# Designing a minibinder against a Sulfuricurvum cytochrome

The target is a c-type cytochrome from Sulfuricurvum sp., possibly a single domain of it.

Target sequence: MTKYLLSFMVSVPLVYGASAGMKIYGQTCVECHGADGKEVSIAGKAIAGSSGALAKLTGYKNGTYGGDQKAVMEGNVATLSDADMKAVSEFVDTLK

Starting minibinder: QSALERKFSARIFKYVLTNEPEELAEEIDEIISEVKDKELILALKRRIEEQFANLIKNSPPEIRERYKIMAPIVFKVMDKHLQ

The two are predicted to dock like this:
Amino acid sequence: MTKYLLSFMVSVPLVYGASAGMKIYGQTCVECHGADGKEVSIAGKAIAGSSGALAKLTGYKNGTYGGDQKAVMEGNVATLSDADMKAVSEFVDTLK
Amino acid sequence: QSALERKFSARIFKYVLTNEPEELAEEIDEIISEVKDKELILALKRRIEEQFANLIKNSPPEIRERYKIMAPIVFKVMDKHLQ
């Protein structure tokens, strides 16, 4: 009885909440990269299906990574905290 | 697909990704009211159906369940404007 009640209570709060990464993606990324990371017309390439988003965002922030969209991505990443970059990179890495 | 479909789908998904389910319908209603053209609303709905289907199929369980909750809310509002 007690084990079942604890399992039930633990699983309920996670059904609704938007993660911090999901919210940052919606606020900062979705306009250019699309809901599923497959938009190419603005961003130039899809980000869906790739991995290592944290390293790429860190590189954009440090100026050590980037291609044709380097300046745009550096500007978008410049205001993100290290915690925000970790959160959004975890969400981006789920996009297939 | 038109640039308008991309623009409106991104605006819709901004709120799908940021809002609580209880707050979603009002924001979607405002967006769809701006579209006005029923043929464009229908085309947008087809795009969004495909996007939700892919996201539900490919996302981890927690994220998939959120999309399952949000999608009916979006489509109910869109269907209201198509009638």

All structures and effects described here are computational predictions, and none has been checked by experiment.

## Step 1: N58D and R66M

With N58D and R66M, the design is expected to be a much weaker binder, so the starting sequence remains the baseline. Originally, binder Asn58 rests against target Lys96, while binder Arg66 hydrogen-bonds to the backbone of target Tyr16 and contacts Ala18 and Met22. Methionine cannot donate that bond, but the variant has no reliable binding geometry, and the two substitutions cannot be judged separately.

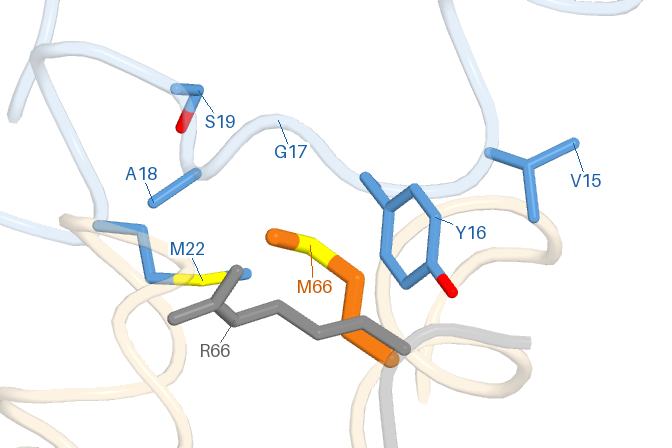
R66M overlaid on the earlier pose near target Tyr16, Ala18 and Met22, with the old side chain gray, the new one orange and target residues blue. Only one of the repeated predictions is pictured each time, with dashes for its possible hydrogen bonds; a bond that most other predictions lack is treated as absent in the text.

## Step 2: F13R and I69T

Combining F13R with I69T is also expected to give a much weaker binder, and both are discarded. In the baseline, binder Phe13 lies against target Ala35, and binder Ile69 grazes target Val15. The variant cannot be placed on the target with confidence. A charge beside alanine's methyl group is a plausible cause, though Thr69 may contribute.

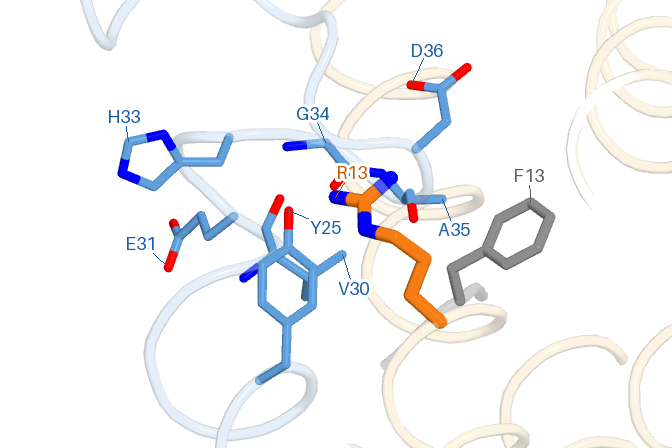
F13R overlaid on the earlier pose near target Val30, Glu31 and Ala35.

## Step 3: Q1S

The Q1S variant is expected to be a stronger binder and becomes the baseline. Neither glutamine nor serine at the binder's N-terminus makes lasting contact with the target, so the contacts do not explain the gain.

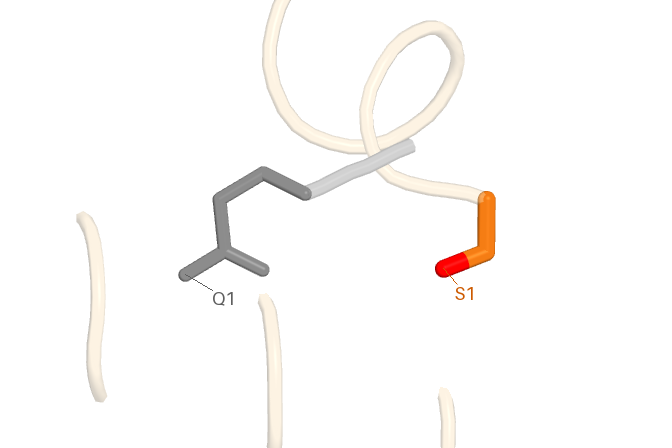
Q1S, with the old binder overlaid on the new pose and no target residue close enough to draw.

## Step 4: I63A and I69H

Together, I63A and I69H are expected to make a stronger binder, and both join Ser1 in the baseline. In binder helix 4, Ile63 lies against target Phe91 and Thr94, whereas the smaller Ala63 only brushes target Met22. Binder His69 contacts target Tyr16, as Ile69 does. An imidazole ring may suit that aromatic neighbor, or removing bulk may help the helix settle, but neither substitution is tested alone.

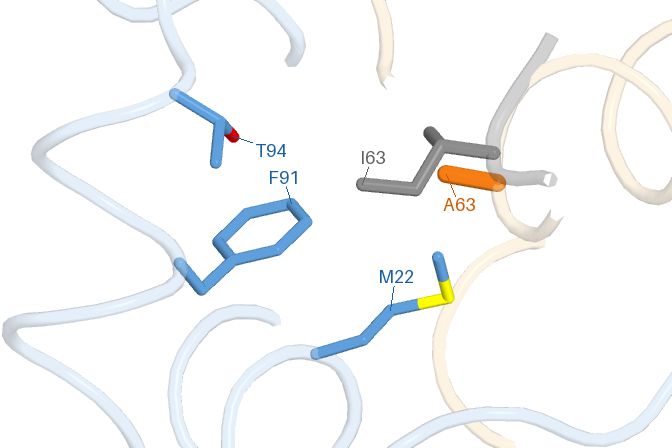
I63A beside target Met22, Phe91 and Thr94.

## Step 5: L17M

L17M is expected to give a comparable binder and is not kept. Leu17, in binder helix 1, fits against target Met22, Tyr25, Gly26 and Val30. Methionine trades Val30 for Ala35, and elsewhere binder Arg6 gains a salt bridge to target Glu39. This largely nonpolar patch seems to accept either side chain.

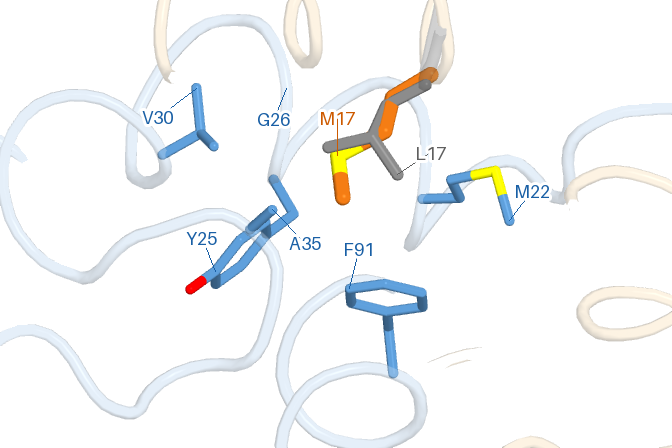
L17M among target Met22, Tyr25, Gly26, Val30 and Ala35.

## Step 6: E49Q

After E49Q, the design is expected to be an equally strong binder, and the baseline stands. The substitution removes a negative charge from binder helix 3, at a position where neither residue engages the target.

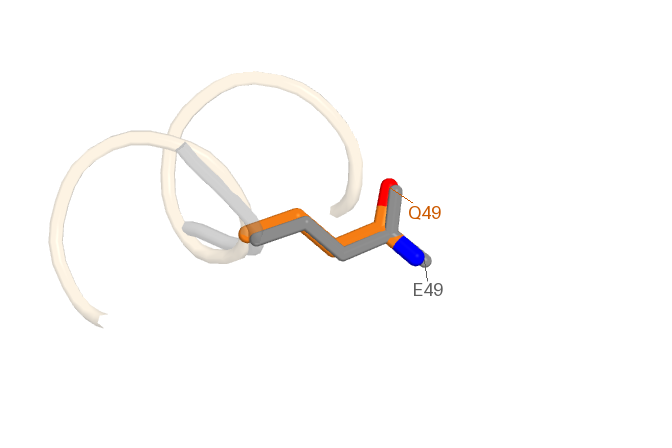
E49Q, with no target residue close enough to draw.

## Step 7: I32M and E50T

The pair I32M and E50T is expected to leave binding about the same, and neither is retained. These positions, in binder helices 2 and 3, have no persistent target contacts before or after the change.

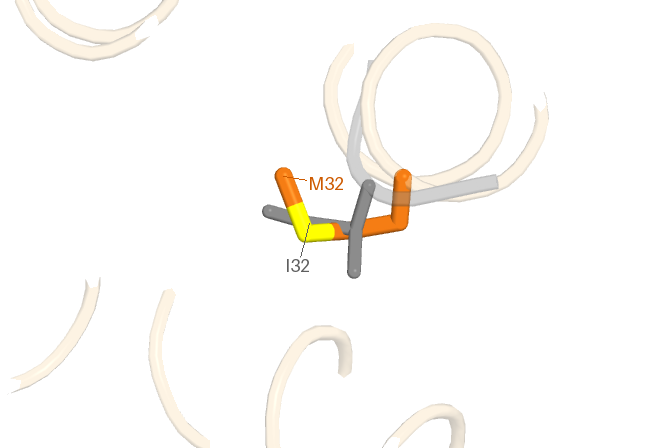
I32M, with no target residue within drawing range.

## Step 8: E65M

With E65M, the design is expected to be a similar binder, so glutamate stays. Binder Glu65, in helix 4, skims target Tyr16, while methionine settles against target Val15. Binder Asn54 also gains contact with target Asp36. Methionine and valine are a reasonable hydrophobic match, but an added contact need not bring a predicted benefit.

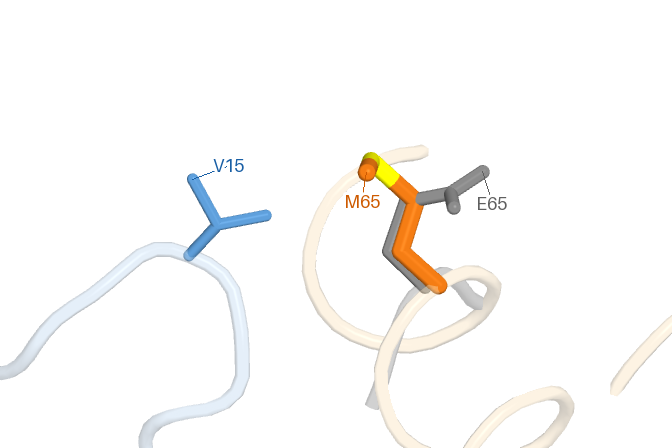
E65M next to target Val15.

## Step 9: E50T

E50T alone is expected to yield neither a stronger nor a weaker binder and is set aside. As in step 7, binder position 50 stays clear of the target, which probably makes its charge unimportant.

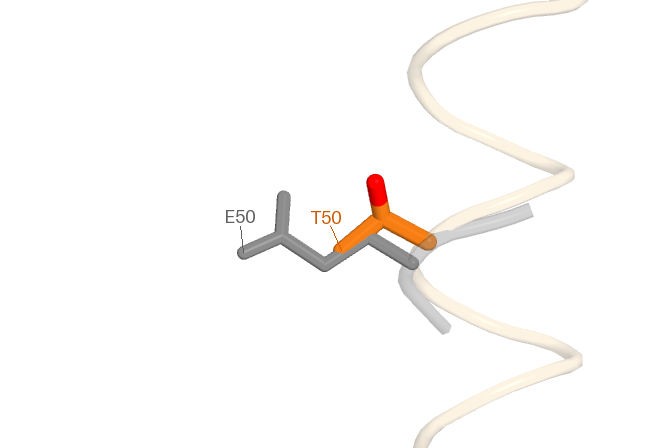
E50T, with no target residue near enough to show.

## Step 10: P21H

A much weaker binder is expected from P21H, which is rejected. Pro21, in binder helix 2, lightly touches target Tyr16, while histidine finds no stable partner and the binder shifts. Binder Leu17 loses target Tyr25, Gly26 and Val30. Binder Phe13 picks up target Met22 and Tyr25, and binder Ser1 hydrogen-bonds to target Glu39, apparently without compensating. Proline's rigid backbone may help position the neighboring helix 1.

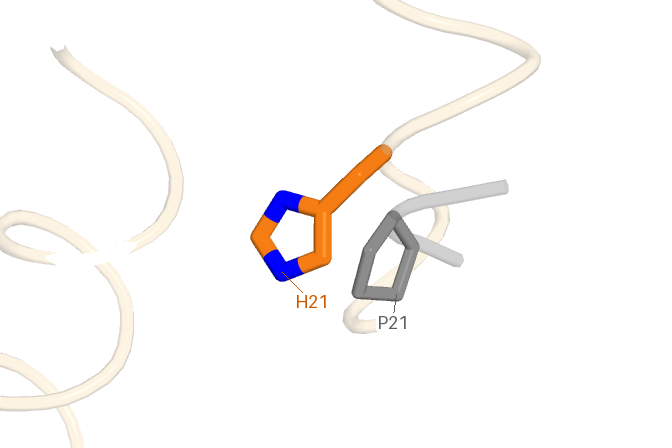
P21H, with the old binder overlaid on the new pose and no target residue close enough to draw.

## Step 11: R66I

The R66I variant is expected to be a weaker binder, so arginine is retained. Isoleucine at binder position 66 preserves the contacts with target Ala18 and Met22 but cannot hydrogen-bond to the target's Tyr16 backbone. This suggests that arginine's polar tip matters, a reading consistent with step 1.

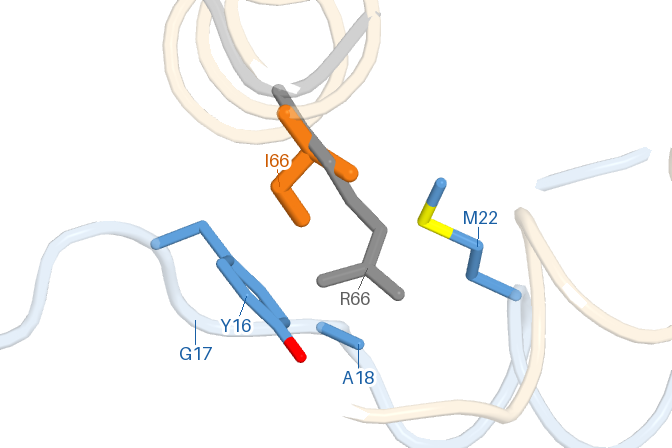
R66I near target Tyr16, Ala18 and Met22.

## Step 12: L55F

L55F is expected to produce a far weaker binder and is dropped. In binder helix 3, both leucine and phenylalanine contact target Ala35 and Asp36. Binder Arg6 gains a salt bridge to target Glu39 but loses Ile42. These changes do not readily explain so large an effect; the rigid ring may fit poorly against this target loop.

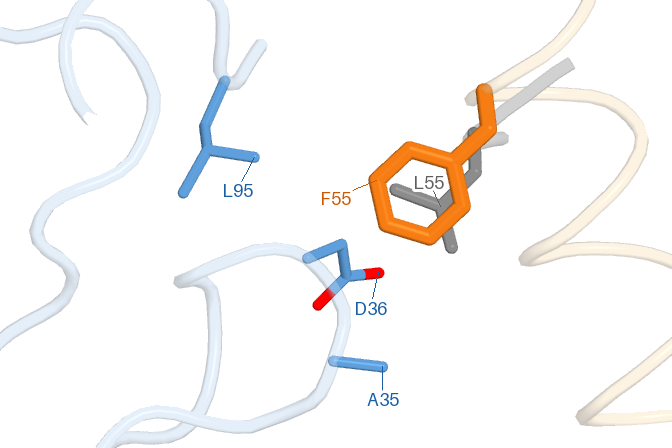
L55F beside target Ala35, Asp36 and Leu95.

## Step 13: L17V

With L17V, a weaker binder is expected, and leucine stays. Valine keeps target Met22 but no longer reaches Tyr25, Gly26 or Val30, and binder Thr18 loses target Lys23 and Gly26. New contacts form from binder Ala10 to target Val30 and Glu31, and from binder Lys14 to target Gly26. Since methionine is tolerated here, the site probably needs a side chain with more reach than valine.

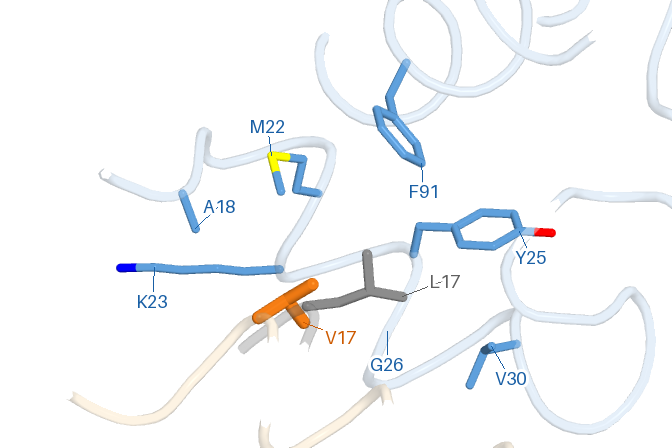
L17V facing target Met22, Tyr25, Gly26 and Val30.

## Step 14: F13I

F13I is likewise expected to make a weaker binder and is not adopted. Isoleucine in binder helix 1 still meets target Ala35, so the contact partners alone do not explain the loss. Phenylalanine's broad ring may cover this surface better than a smaller, branched side chain.

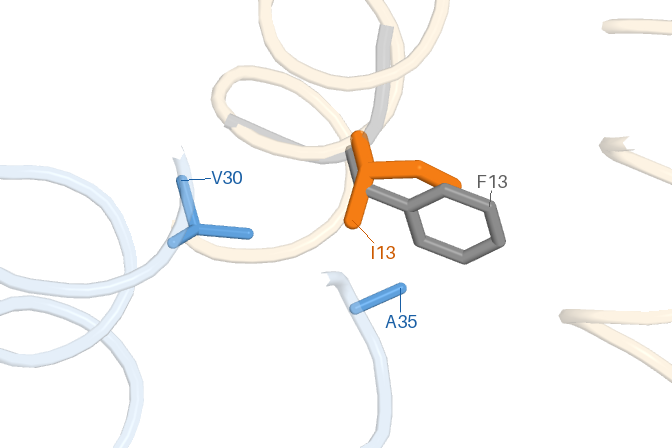
F13I near target Val30 and Ala35.

## Step 15: L55A

The design carrying L55A is expected to be a much weaker binder, leaving the baseline unchanged. Binder Ala55 keeps target Ala35 but loses Asp36. Elsewhere, binder Asn58 moves from target Lys96 to Lys38, and binder Arg6 loses its packing against target Glu39. Binder Ala10 gains target Glu31, and binder Glu62 hydrogen-bonds to target Ser19. Taken with step 12, this suggests that position 55 needs a side chain of about leucine's size and shape.

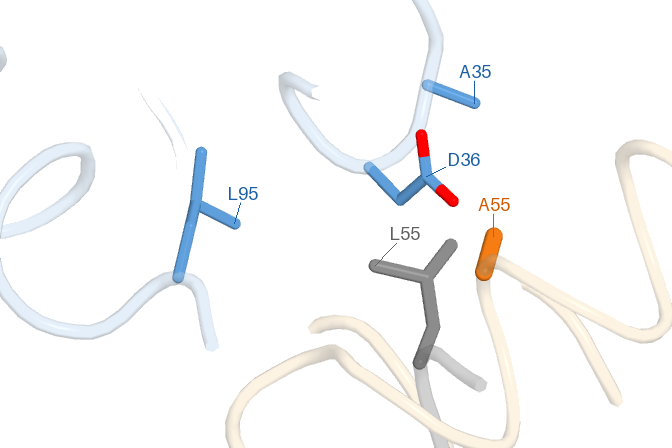
L55A beside target Ala35, Asp36 and Leu95.

## Step 16: N54G

N54G is expected to give a binder of similar strength and is not carried forward. Binder Asn54 has only glancing contacts with target Asp36, Lys38 and Lys96, and glycine gives them up. Binder Arg6 again gains the salt bridge to target Glu39 while losing Ile42. Unlike its neighbor Leu55, Asn54 appears dispensable.

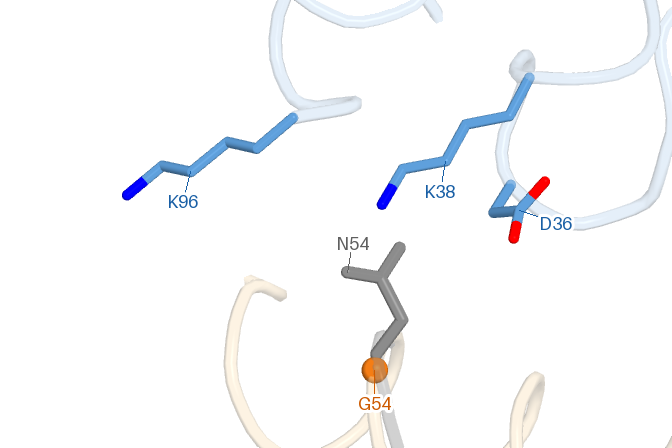
N54G near target Asp36, Lys38 and Lys96.

## Step 17: Y15P

With Y15P, the design is expected to be about as strong a binder as the baseline, which stays in place. Neither residue at binder position 15 holds a target contact, although adjacent Lys14 gains one with target Gly26. Proline usually disrupts helices, so this tolerance in helix 1 deserves caution.

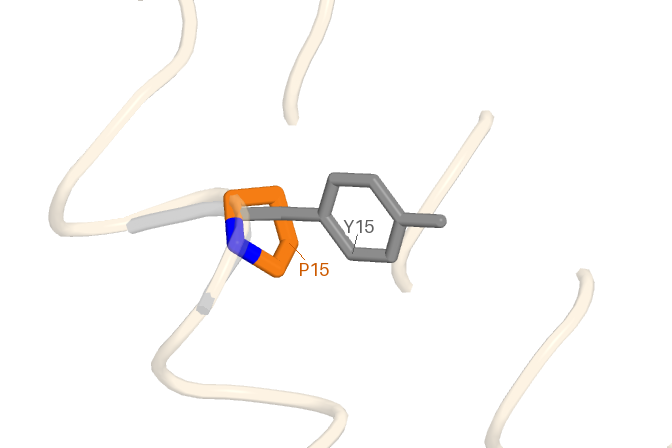
Y15P, with no target residue close enough to show.

## Step 18: L17M and E50T

Pairing L17M with E50T is expected to give an essentially equivalent binder, and neither is kept. Binder Met17 contacts target Met22, Tyr25 and Gly26, and reaches Ala35 and Phe91 in place of Val30. Binder Thr50 remains outside the interface. The result agrees with those for each substitution alone.

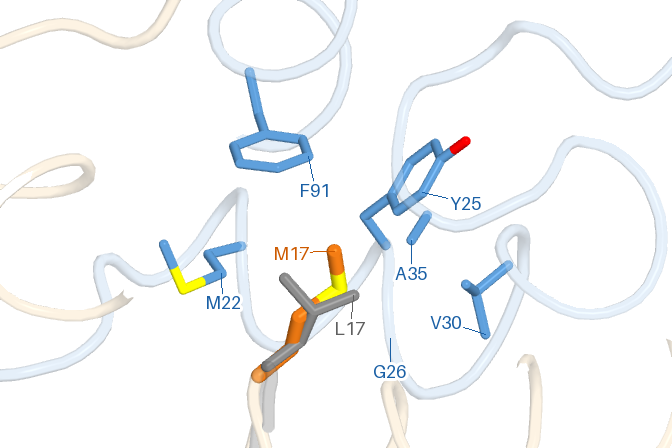
L17M among target Met22, Tyr25, Gly26, Val30, Ala35 and Phe91.

## Step 19: E62T

The E62T variant is expected to be a comparable binder, so the baseline holds. Glu62, in binder helix 4, brushes target Leu14 and Val15, while threonine brushes only Val15. Binder Pro21 makes firmer contact with target Tyr16. Such small changes at the interface's edge seem to matter little.

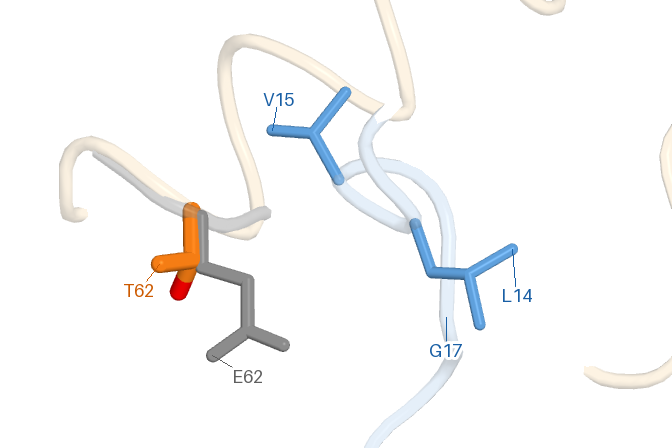
E62T near target Leu14, Val15 and Gly17.

## What this target wants from a binder

The best design is the baseline from step 4, carrying Q1S, I63A and I69H. It is expected to be a much stronger binder than the starting design, and its interface is predicted with confidence.

Final sequence: SSALERKFSARIFKYVLTNEPEELAEEIDEIISEVKDKELILALKRRIEEQFANLIKNSPPEARERYKHMAPIVFKVMDKHLQ

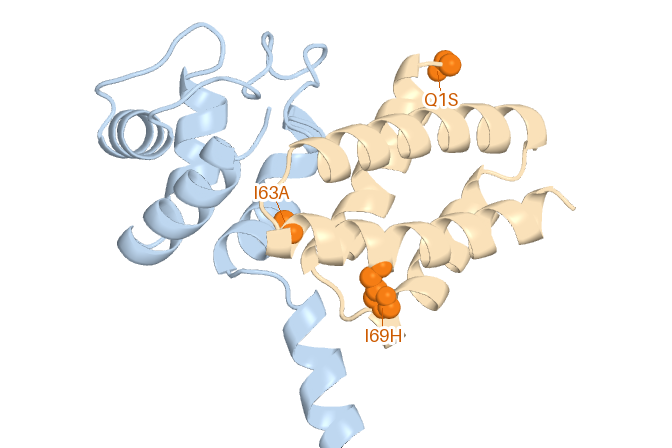
The final complex, with the target pale blue, the binder pale orange and side chains that differ from the start as orange spheres.

The predictions favor well-fitted hydrophobic side chains: leucine or methionine at binder position 17 against target Met22, Tyr25 and Gly26, phenylalanine at 13 over target Ala35, and leucine at 55 against target Ala35 and Asp36. They also favor binder Arg66, which hydrogen-bonds to the target's Tyr16 backbone, and binder Pro21, which may maintain the binding geometry. Binder Ala63 and His69 are supported only as a pair, and the benefit of Ser1 is unexplained.

Other binder contacts are present but never varied alone: Arg6 with target Glu39, Ser41 and Ile42, Thr18 with target Lys23 and Gly26, Asn58 with target Lys96, Pro60 with target Thr94, and Tyr67 with target Met22.

On the binder, the predictions argue against shortening residue 17 to valine, replacing Phe13 with isoleucine, making residue 55 much larger or smaller, exchanging Pro21 for histidine, or removing the hydrogen-bond donor at 66. The substitutions tried at positions 15, 32, 49, 50, 54, 62 and 65 are expected to change little.